Target, an anti-sigma factor antagonist from Spirochaetota (possibly a single domain of it): MDNINIAKDVRPGCVLLTVTGAVSSYTYGEFESRVHGALKENHVVLDLSGVTAMSSSGLGVLISAYDEGLKYQRRLCILNPSESVRRAIELTGFSEMFTVIKSLDELD

Starting binder, an antibody Fv: VH: QVQLVQSGAEVKKPGASVKVSCKAFGYTFTSYNMHWVRQAPGQGLEWVGWINPNSGLTNYAQKFQGRVTMTRDTSISTAYMELSRLRSDDTAVYYCARFEKLKETGGLKVYWGQGTMVTVSS VL: DIQMTQSPSSVSASVGDRVTIACRASQSKHGPYNWYQQRPGKAPQLLIYAYSQLQSGVPSRFSGSGSGTDFTLTINSLQPEDFATYYCQQIEVGGMTFGGGTKLEIK

Predicted starting complex, target first:
């Protein structure tokens, strides 16, 4: 059974979402809801270091959320993506669309 | 100052191959994927595929699988698209294009090569 | 693969008219939808990105909207320089798809 856990931490200047587990065809809806909801609050940082699998549906959520965030003049950044996520991003052909950071200090 | 400069027009016979080049200026070539888009005379835009210049990874539109090969030479910041077993309906202008996400706004910018006309006729 | 259906294929209009161009994606999963303007003999130019965001230098008479699978480009009060061909585009995982285009001609 695919499981996802998303922990929220409201910080000065952003919302941090820490995602653990698989972002699959069965879990991407919760992922989408949480990411879009956070973008309505502030800039969003997704810690994807605990993501064990990233489906094309999950990547689609990242693409749509990033573009939707522009409507609110808000950024979506990926913190410490796991190897699975890094490979998935490269396969999109649009790796340059994603802002990847190694620490929250890169946000100032 | 980002500029994409493509090779000149080509005239080919059916069954031949063509290789179009796209030389990149004004940015780090390996940091951005290169896309190829074609447009037959009087027709719409058609995506052909992309190459990641750093890894060499490619993906092609289904229509071109088995006939298109995308390569690059990082030493001269140049991407290539080769199309084999040419047919008359491959006559088109072939563009290279690069996408950029602007840091300040998150907005999108697209840079196009000037286009390369490939004519396939007997 | 995503299919993009763009309509109408052509439209004849006068300076000052309002024109709406529609685009429909075969799947509703993934945004964006960009719009390009192309003049004869030139490469396409990005007009609108991320559904409704105007590219720098694009006049405010252009607007984009839509959700799910249905998206529109609206041009209010057409000007002579707006007679061109317009393409919608969806960027998605693995690639991109263009609509078939809409040629906007002067009446």
């Amino acid at each position: 059974m695919d499981n996802i856990n998303i922990a929220k931490d409201v910080r000065p200047g952003c919302v941090l979402l820490t995602v653990t587990g698989a972002v699959s065809s069965y879990t991407y809806g919760e992922f989408e809801s949480r990411v879009h909801g956070a973008l309505k609050e502030n800039h969003v940082v997704l810690d994807l270091s605990g993501v064990t699998a990233m489906s094309s549906s999950g990547l689609g959520v990242l693409i749509s959320a990033y573009d939707e965030g522009l409507k609110y003049q808000r950024r979506l950044c990926i913190l410490n993506p796991s190897e699975s996520v890094r490979r998935a991003i490269e396969l999109t052909g649009f790796s340059e669309m994603f802002t990847v950071i190694k620490s929250l200090d890169e946000l100032d | 100052q980002v500029q994409l400069v493509q090779s000149g027009a080509e005239v080919k016979k059916p069954g031949a191959s063509v290789k179009v080049s796209c030389k990149a200026f004004g940015y780090t070539f390996t940091s951005y994927n290169m896309h190829w888009v074609r447009q037959a005379p009087g027709q719409g835009l058609e995506w052909v595929g992309w190459i990641n210049p750093n890894s060499g990874l490619t993906n092609y539109a289904q229509k071109f699988q088995g006939r298109v090969t995308m390569t690059r030479d990082t030493s001269i910041s140049t991407a290539y698209m080769e199309l084999s077993r040419l047919r008359s309906d491959d006559t088109a202008v072939y563009y290279c294009a690069r996408f950029e996400k602007l840091k300040e706004t998150g907005g999108l910018k697209v840079y196009w090569g000037q286009g390369t006309m490939v004519t396939v006729s007997s | 693969d995503i299919q993009m259906t763009q309509s109408p294929s052509s439209v004849s209009a006068s300076v000052g008219d309002r024109v709406t161009i529609a685009c429909r994606a075969s799947q509703s999963k993934h945004g964006p939808y960009n719009w390009y303007q192309q003049r004869p003999g030139k490469a396409p130019q990005l007009l609108i990105y991320a559904y409704s965001q105007l590219q720098s230098g694009v006049p405010s008479r252009f607007s984009g909207s839509g959700s799910g699978t249905d998206f529109t480009l609206t041009i209010n009060s057409l000007q002579p320089e707006d007679f061109a061909t317009y393409y919608c585009q969806q960027i998605e995982v693995g690639g991109m798809t263009f609509g078939g285009g809409t040629k906007l001609e002067i009446k």

Binder residues carry H: for the heavy chain or L: for the light chain, and target residues have no prefix. Numbering is sequential along each chain and follows no antibody scheme.

The site is mostly helical, with a loop at G93 and F94. In the starting design, H:H35, H:F99, L:I91 and L:M96 surround F94, while CDR-H2 meets E90 and L91. The light chain also reaches the helical stretch from L59 to L70.

All structures here are computed, so every effect on binding is a prediction and not a measurement. Each round mutates the parent, meaning the best design so far, and is judged against it.

Round 1. Before I put H:L57I+H:G106L on the order sheet, tell me: is it predicted to hurt binding?

Result: Yes, predicted binding suffers badly. In the parent, H:L57 in CDR-H2 rests against E90 and L91, and H:G106 in CDR-H3 grazes Y66 and L70. The variant cannot be placed reliably on the target. Isoleucine's earlier branch may fit poorly, or leucine may crowd the space beside the former glycine.

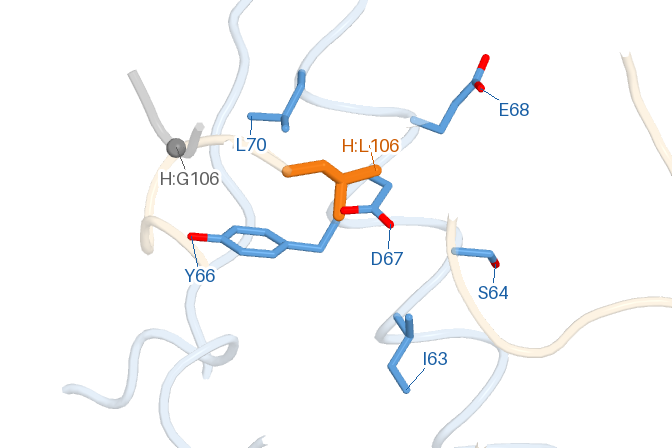
H:G106L overlaid on the parent's pose near Y66, D67 and L70, with the old side chain gray, the new one orange and target residues blue. These views use one predicted model apiece and draw its polar contacts as dashes; the text goes by what most predictions agree on, which may be fewer bonds.

Round 2. Can you tell me if H:W50L+H:K103Q compromises binding?

Result: Yes, modelled binding is severely compromised. H:W50 in CDR-H2 covers L91 and G93, whereas H:K103 in CDR-H3 only brushes R75. No dependable complex emerges for the variant. Losing the broad tryptophan ring is a plausible cause, although the two mutations are not tested separately.

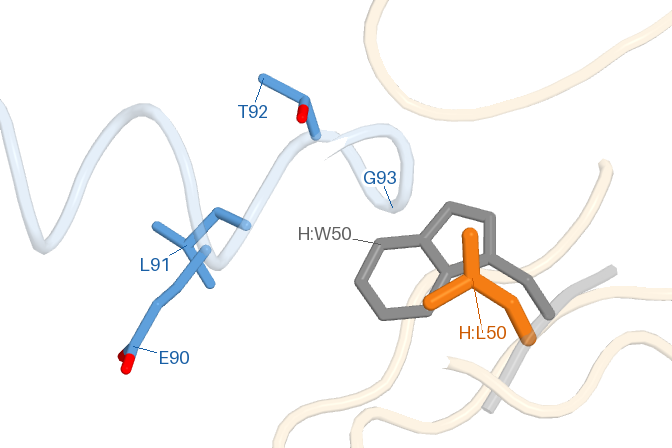
H:W50L beside target residues E90, L91, T92 and G93.

Round 3. Is binding to the target lower or higher after H:S55R+H:G106W?

Result: Lower, by prediction. H:S55 in CDR-H2 hydrogen-bonds to E90, and H:G106 lies at the edge of Y66 and L70. Arginine could in principle pair with glutamate, but both replacements add considerable bulk where there may be little room. The variant's placement is too uncertain to confirm this.

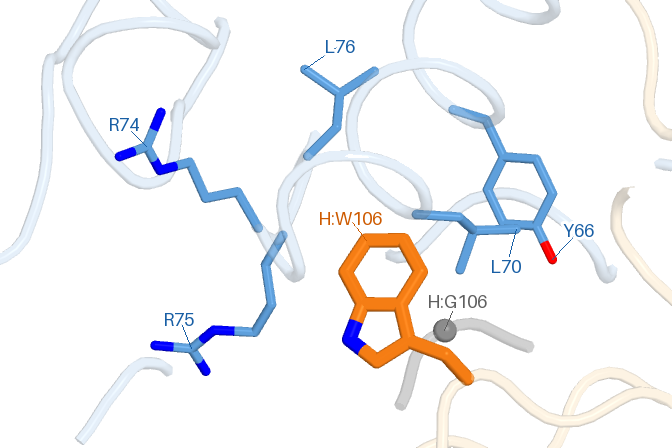
H:G106W with target residues Y66, L70 and R75.

Round 4. How does L:G94S change binding?

Result: It sharply erodes predicted binding. L:G94 in CDR-L3 makes a backbone-to-backbone hydrogen bond with T92, and the serine variant has no trustworthy bound arrangement. Glycine allows close approaches and backbone angles that other residues disfavor, and this loop may depend on either.

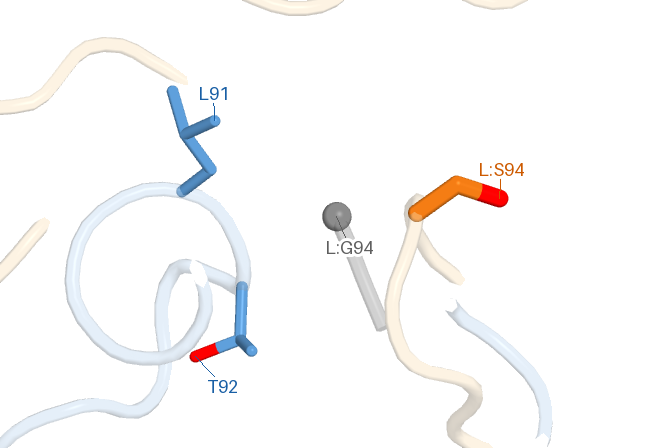
L:G94S next to target residues L91 and T92.

Round 5. Before I order H:G106S+L:A50R, should I expect it to hurt binding?

Result: Yes, computed binding suffers greatly. L:A50 in CDR-L2 sits against D67, and H:G106 skims the same helix. An arginine near aspartate offers charge pairing, but the model finds no convincing complex. The alanine's space may be too tight, or position H:106 may need glycine, since the leucine, tryptophan and serine variants all lose. Each of those carries a second mutation, however.

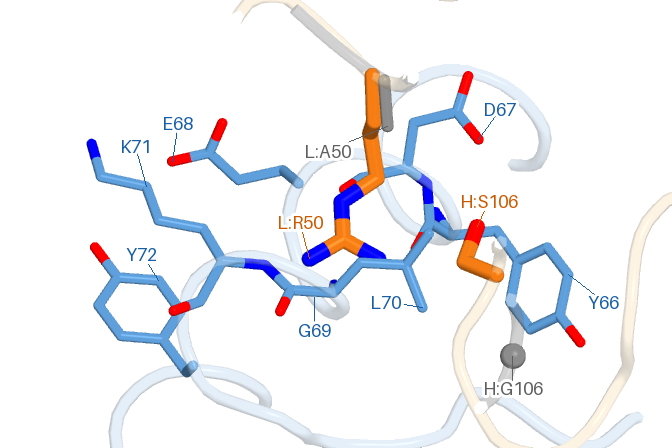
L:A50R+H:G106S overlaid on the parent's pose near Y66, D67, L70 and K71.

Round 6. Does H:S55L+H:L57F compromise binding?

Result: Yes, binding is predicted to weaken. Leucine lacks the hydroxyl that H:S55 offers to E90, and phenylalanine puts a rigid ring where H:L57 meets E90 and L91. Either could disturb the fit of CDR-H2, though the new contacts cannot be assigned with confidence.

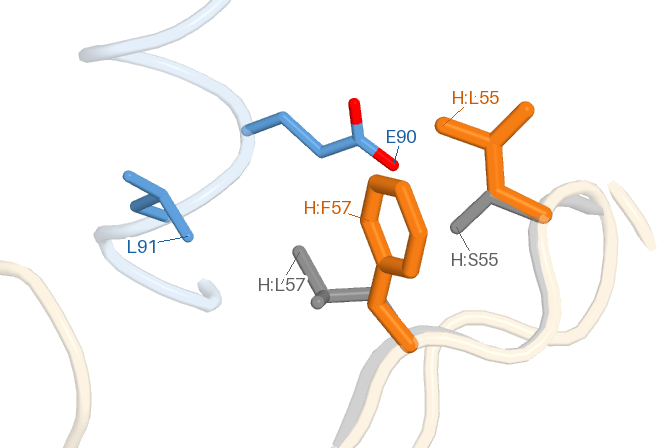
H:S55L+H:L57F overlaid on the parent's pose beside E90 and L91.

Round 7. Is binding lower or higher after H:F99M+L:V93T?

Result: Much lower in the model. H:F99 in CDR-H3 lies against F94, and L:V93 in CDR-L3 against L59 and T92. The variant's bound position is unresolved. Threonine keeps valine's shape but may bring a hydroxyl against nonpolar L59, while methionine removes an aromatic ring. This pair alone cannot show which matters.

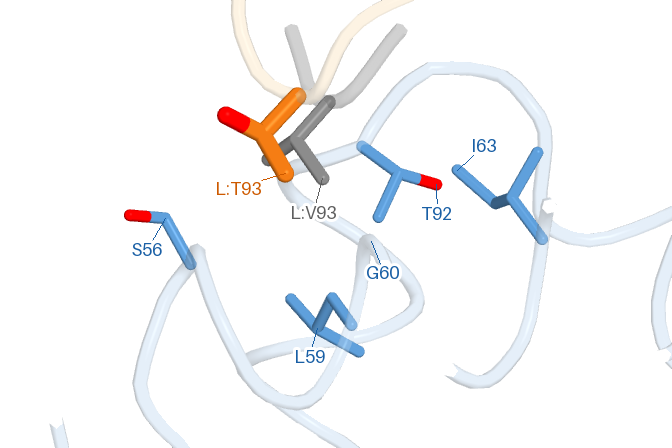
L:V93T overlaid on the parent's pose near L59, I63 and T92.

Round 8. Briefly, what does H:L57N+L:I91M do to binding?

Result: It erodes predicted binding heavily, and the starting design remains the parent. Asparagine puts a polar amide where H:L57 contacts E90 and L91. Methionine replaces the branched L:I91, which borders F94 from CDR-L3, with a more flexible chain. Hydrophobic packing may suffer at either place, but there is no reliable structure to check.

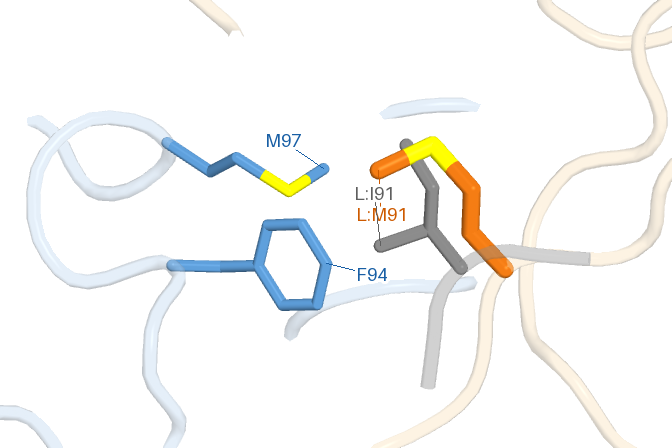
L:I91M with target residues F94 and M97.

Round 9. Before H:K101I+L:Y33F goes on the order sheet, does it hurt binding?

Result: No, it is actually predicted to help, and both mutations are carried forward. In CDR-H3, H:K101 lies against Y66 and M97, whereas isoleucine contacts F94 and M97 and hydrogen-bonds to E96 through its backbone. A nonpolar side chain plausibly suits this patch better than a charged one. Position L:33 in CDR-L1 has no steady target contact before or after, though an indirect effect is possible.

Elsewhere, L:Y51 gains a hydrogen bond to D67 and L:V93 reaches I63. The H:H35 hydrogen bond to G93 disappears, as does the packing of H:Y32 with E96 and of L:H30 with G60.

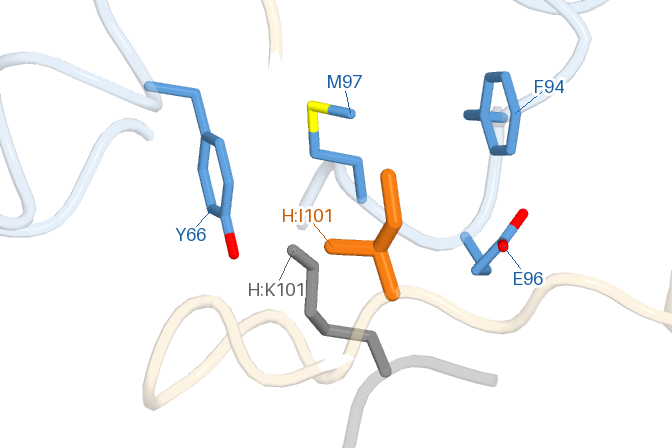
H:K101I near Y66, F94, E96 and M97, with the earlier binder overlaid on the variant's pose.

Round 10. Can you tell me if L:G31T+L:G95F compromises binding?

Result: Yes, predicted binding falls steeply. L:G31 in CDR-L1 lightly touches I63 and D67, and threonine adds only a glancing contact with S64. In CDR-L3, L:G95 skims T92 and F94, but phenylalanine makes no lasting contact. Meanwhile H:Y32 gains packing with E96, and H:F99 with F94. These contacts do not explain the loss, which may reflect loop strain from replacing glycines.

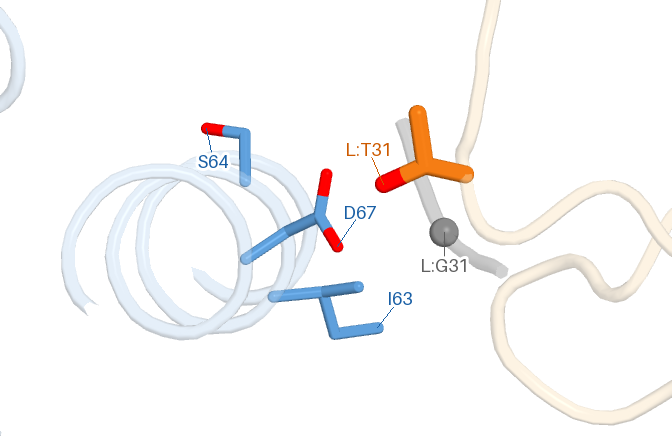
L:G31T beside target residues I63, S64 and D67.

Round 11. Is binding lower or higher after H:T105N?

Result: Neither; predicted binding is essentially the same, and the parent keeps threonine. Both side chains only graze L70 from CDR-H3, which suggests that this peripheral position tolerates a swap between small polar residues.

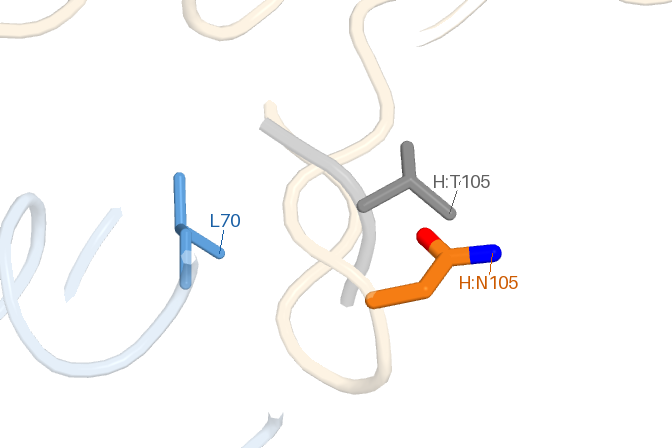
H:T105N near target residue L70.

Round 12. How does H:I101V+H:T105Y change binding?

Result: It erodes modelled binding. Valine at H:101 keeps M97 and meets Y66, but lacks isoleucine's F94 contact and backbone hydrogen bond to E96. Tyrosine at H:105 loses the faint touch on L70. The shorter valine may fill the hydrophobic patch less well, although the tyrosine could also contribute.

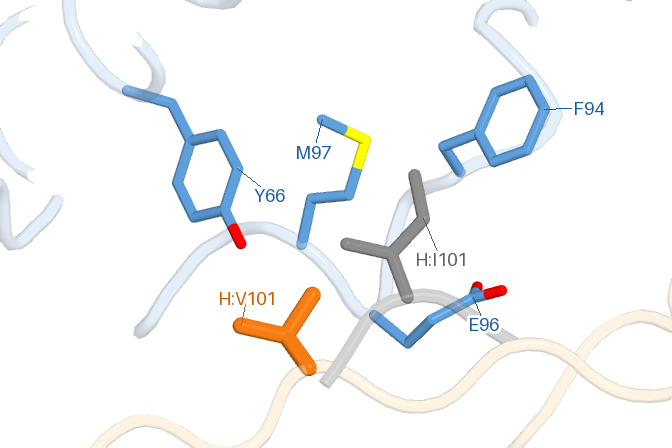
H:I101V with target residues Y66, F94, E96 and M97.

Round 13. Before I order H:E100M+L:M96A, tell me: does it hurt binding?

Result: Yes, binding is expected to suffer. H:E100 in CDR-H3 scarcely reaches E96, L:M96 in CDR-L3 presses against F94, and neither replacement holds a steady contact. H:N52 and H:S55 also lose their hydrogen bonds to E90, and H:I101 leaves F94. A new backbone hydrogen bond from L:G31 to D67 and packing of L:P32 with M97 apparently do not compensate. Alanine may leave a gap in the pocket around F94.

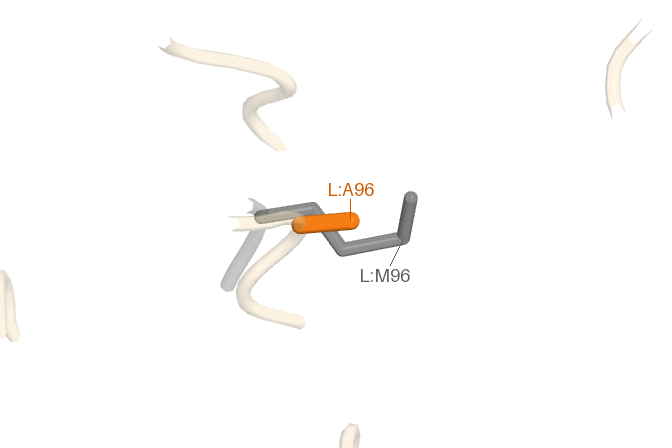
L:M96A with the earlier binder overlaid on the variant's pose and no target residue near enough to draw.

Round 14. Does H:K103F compromise binding?

Result: Yes, severely, according to the prediction. In the current parent, H:K103 contacts M97 and hydrogen-bonds to Y66 through its backbone. The phenylalanine variant yields no credible complex. A slender, flexible lysine can lie along a nonpolar surface with its charge in water, and a rigid ring may not fit the same space.

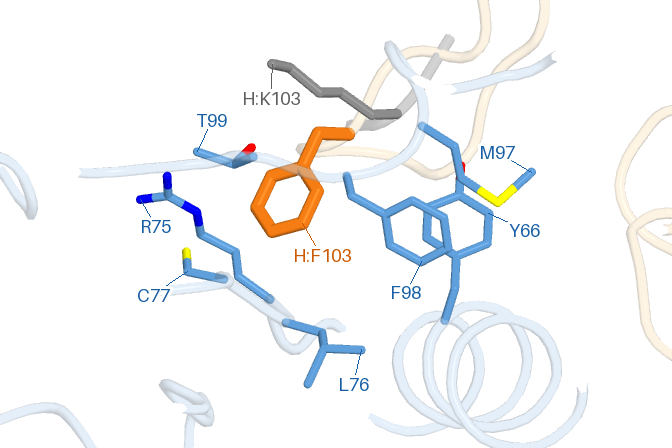
H:K103F among target residues Y66, R75, M97 and F98.

Round 15. Is binding lower or higher after H:E100L+L:G94M?

Result: Lower, as computed. Leucine at H:100 gives up the marginal E96 contact, and methionine at L:94 trades the backbone hydrogen bond with T92 for packing against L91. H:N33 and H:W50 pick up T92 and H:Y32 meets E96, but H:N52 and H:S55 lose their hydrogen bonds to E90. Together with round 4, this suggests that L:94 is best left as glycine.

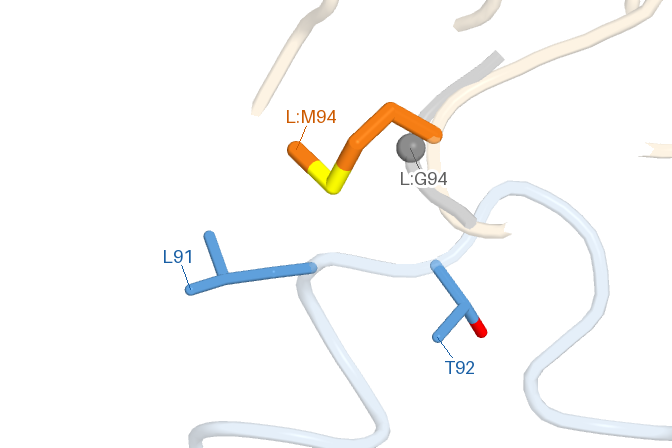
L:G94M next to target residues L91 and T92.

Round 16. Briefly, how does L:H30N+L:V93M change binding?

Result: It greatly erodes predicted binding. L:H30 in CDR-L1 only brushes I63 and S64, while L:V93 nestles against L59 and I63. The variant cannot be positioned with confidence. With round 7, this hints that L:93 needs to be both compact and nonpolar, though neither round isolates it.

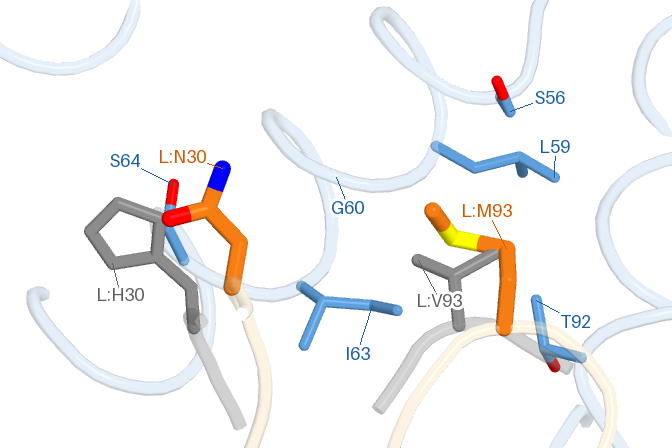
L:H30N+L:V93M near target residues L59, I63, S64 and T92.

Round 17. Before I put H:F99M+L:Y51R on the order sheet, does it hurt binding?

Result: No, predicted binding improves, and this variant becomes the parent. In CDR-L2, L:Y51 touches and hydrogen-bonds to D67, whereas arginine forms a salt bridge with it. H:F99 only skims F94 and E96 at this stage, and the flexible methionine settles against F94. H:G106 gains a backbone hydrogen bond to Y66, L:P32 meets M97 and L:Y49 meets L70, while H:I101 loses F94.

Charge pairing and closer packing may both help. H:F99M also appears in the large loss of round 7, so its partner mutation or the parent evidently matters.

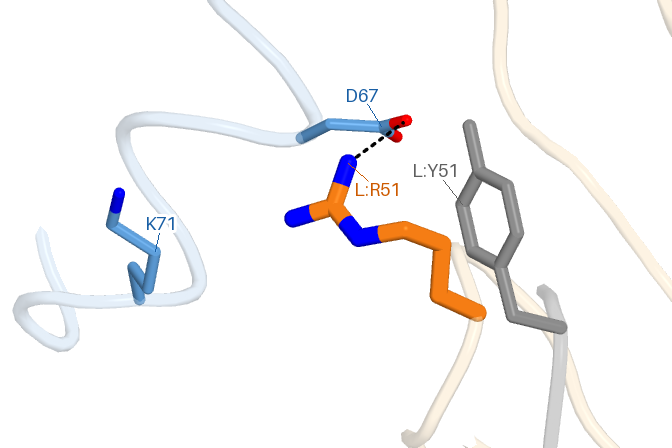
L:Y51R with target residues D67 and K71.

Round 18. Can you tell me if H:N33Y compromises binding?

Result: It doesn't; it strengthens predicted binding and is kept. H:N33 in CDR-H1 hydrogen-bonds to the G93 backbone. Tyrosine instead lies across E90, G93 and E96, hydrogen-bonds to S95 and the E90 backbone, and bonds to E96 through its own backbone. L:I91 also gains contact with M97. The benefit probably comes from a ring that spans the target loop while offering a hydroxyl to its polar groups.

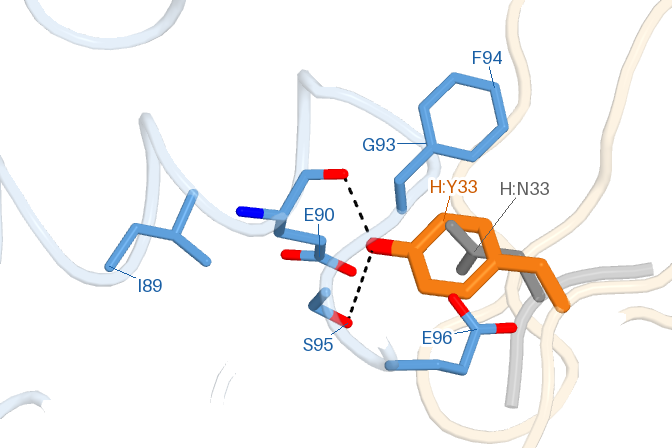
H:N33Y beside target residues E90, G93, S95 and E96.

The best design overall carries H:N33Y+H:F99M+H:K101I+L:Y33F+L:Y51R and is predicted to bind far better than the start, with a confidently modelled interface.

Final binder: VH: QVQLVQSGAEVKKPGASVKVSCKAFGYTFTSYYMHWVRQAPGQGLEWVGWINPNSGLTNYAQKFQGRVTMTRDTSISTAYMELSRLRSDDTAVYYCARMEILKETGGLKVYWGQGTMVTVSS VL: DIQMTQSPSSVSASVGDRVTIACRASQSKHGPFNWYQQRPGKAPQLLIYARSQLQSGVPSRFSGSGSGTDFTLTINSLQPEDFATYYCQQIEVGGMTFGGGTKLEIK

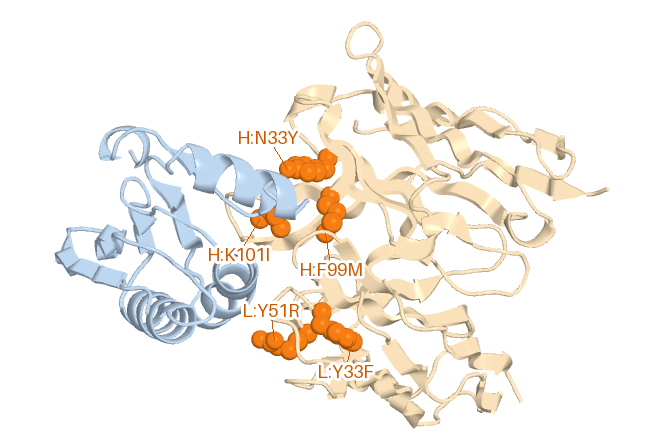
The whole final complex, with the target pale blue, the binder pale orange and side chains that differ from the start as orange spheres.

The predictions favor a hydrophobic enclosure for F94 and M97. H:H35, H:M99, L:I91 and L:M96 surround F94, while H:I101 and L:P32 cover M97 and Y66. Beside this core, they favor tyrosine at H:33, the only gain traced to a single mutation, and tryptophan at H:50 over L91 and G93. Leucine at H:57 and valine at L:93 supply further nonpolar packing.

The target's acidic residues appear to need well-placed partners: short hydrogen-bonding side chains at H:52 and H:55 for E90, and arginine at L:51 for D67. Nearby positive charge is no guarantee, since the variants with arginine at H:55 or L:50 lose ground.

The clearest changes to avoid are serine in place of L:G94 and phenylalanine in place of H:K103, each predicted to be very costly on its own. With less certainty, because the mutations come in pairs, the predictions also disfavor replacing the glycines at H:106, L:31 and L:95, shrinking H:W50, H:I101 or L:M96, and altering the shape or polarity of H:L57, L:I91 or L:V93.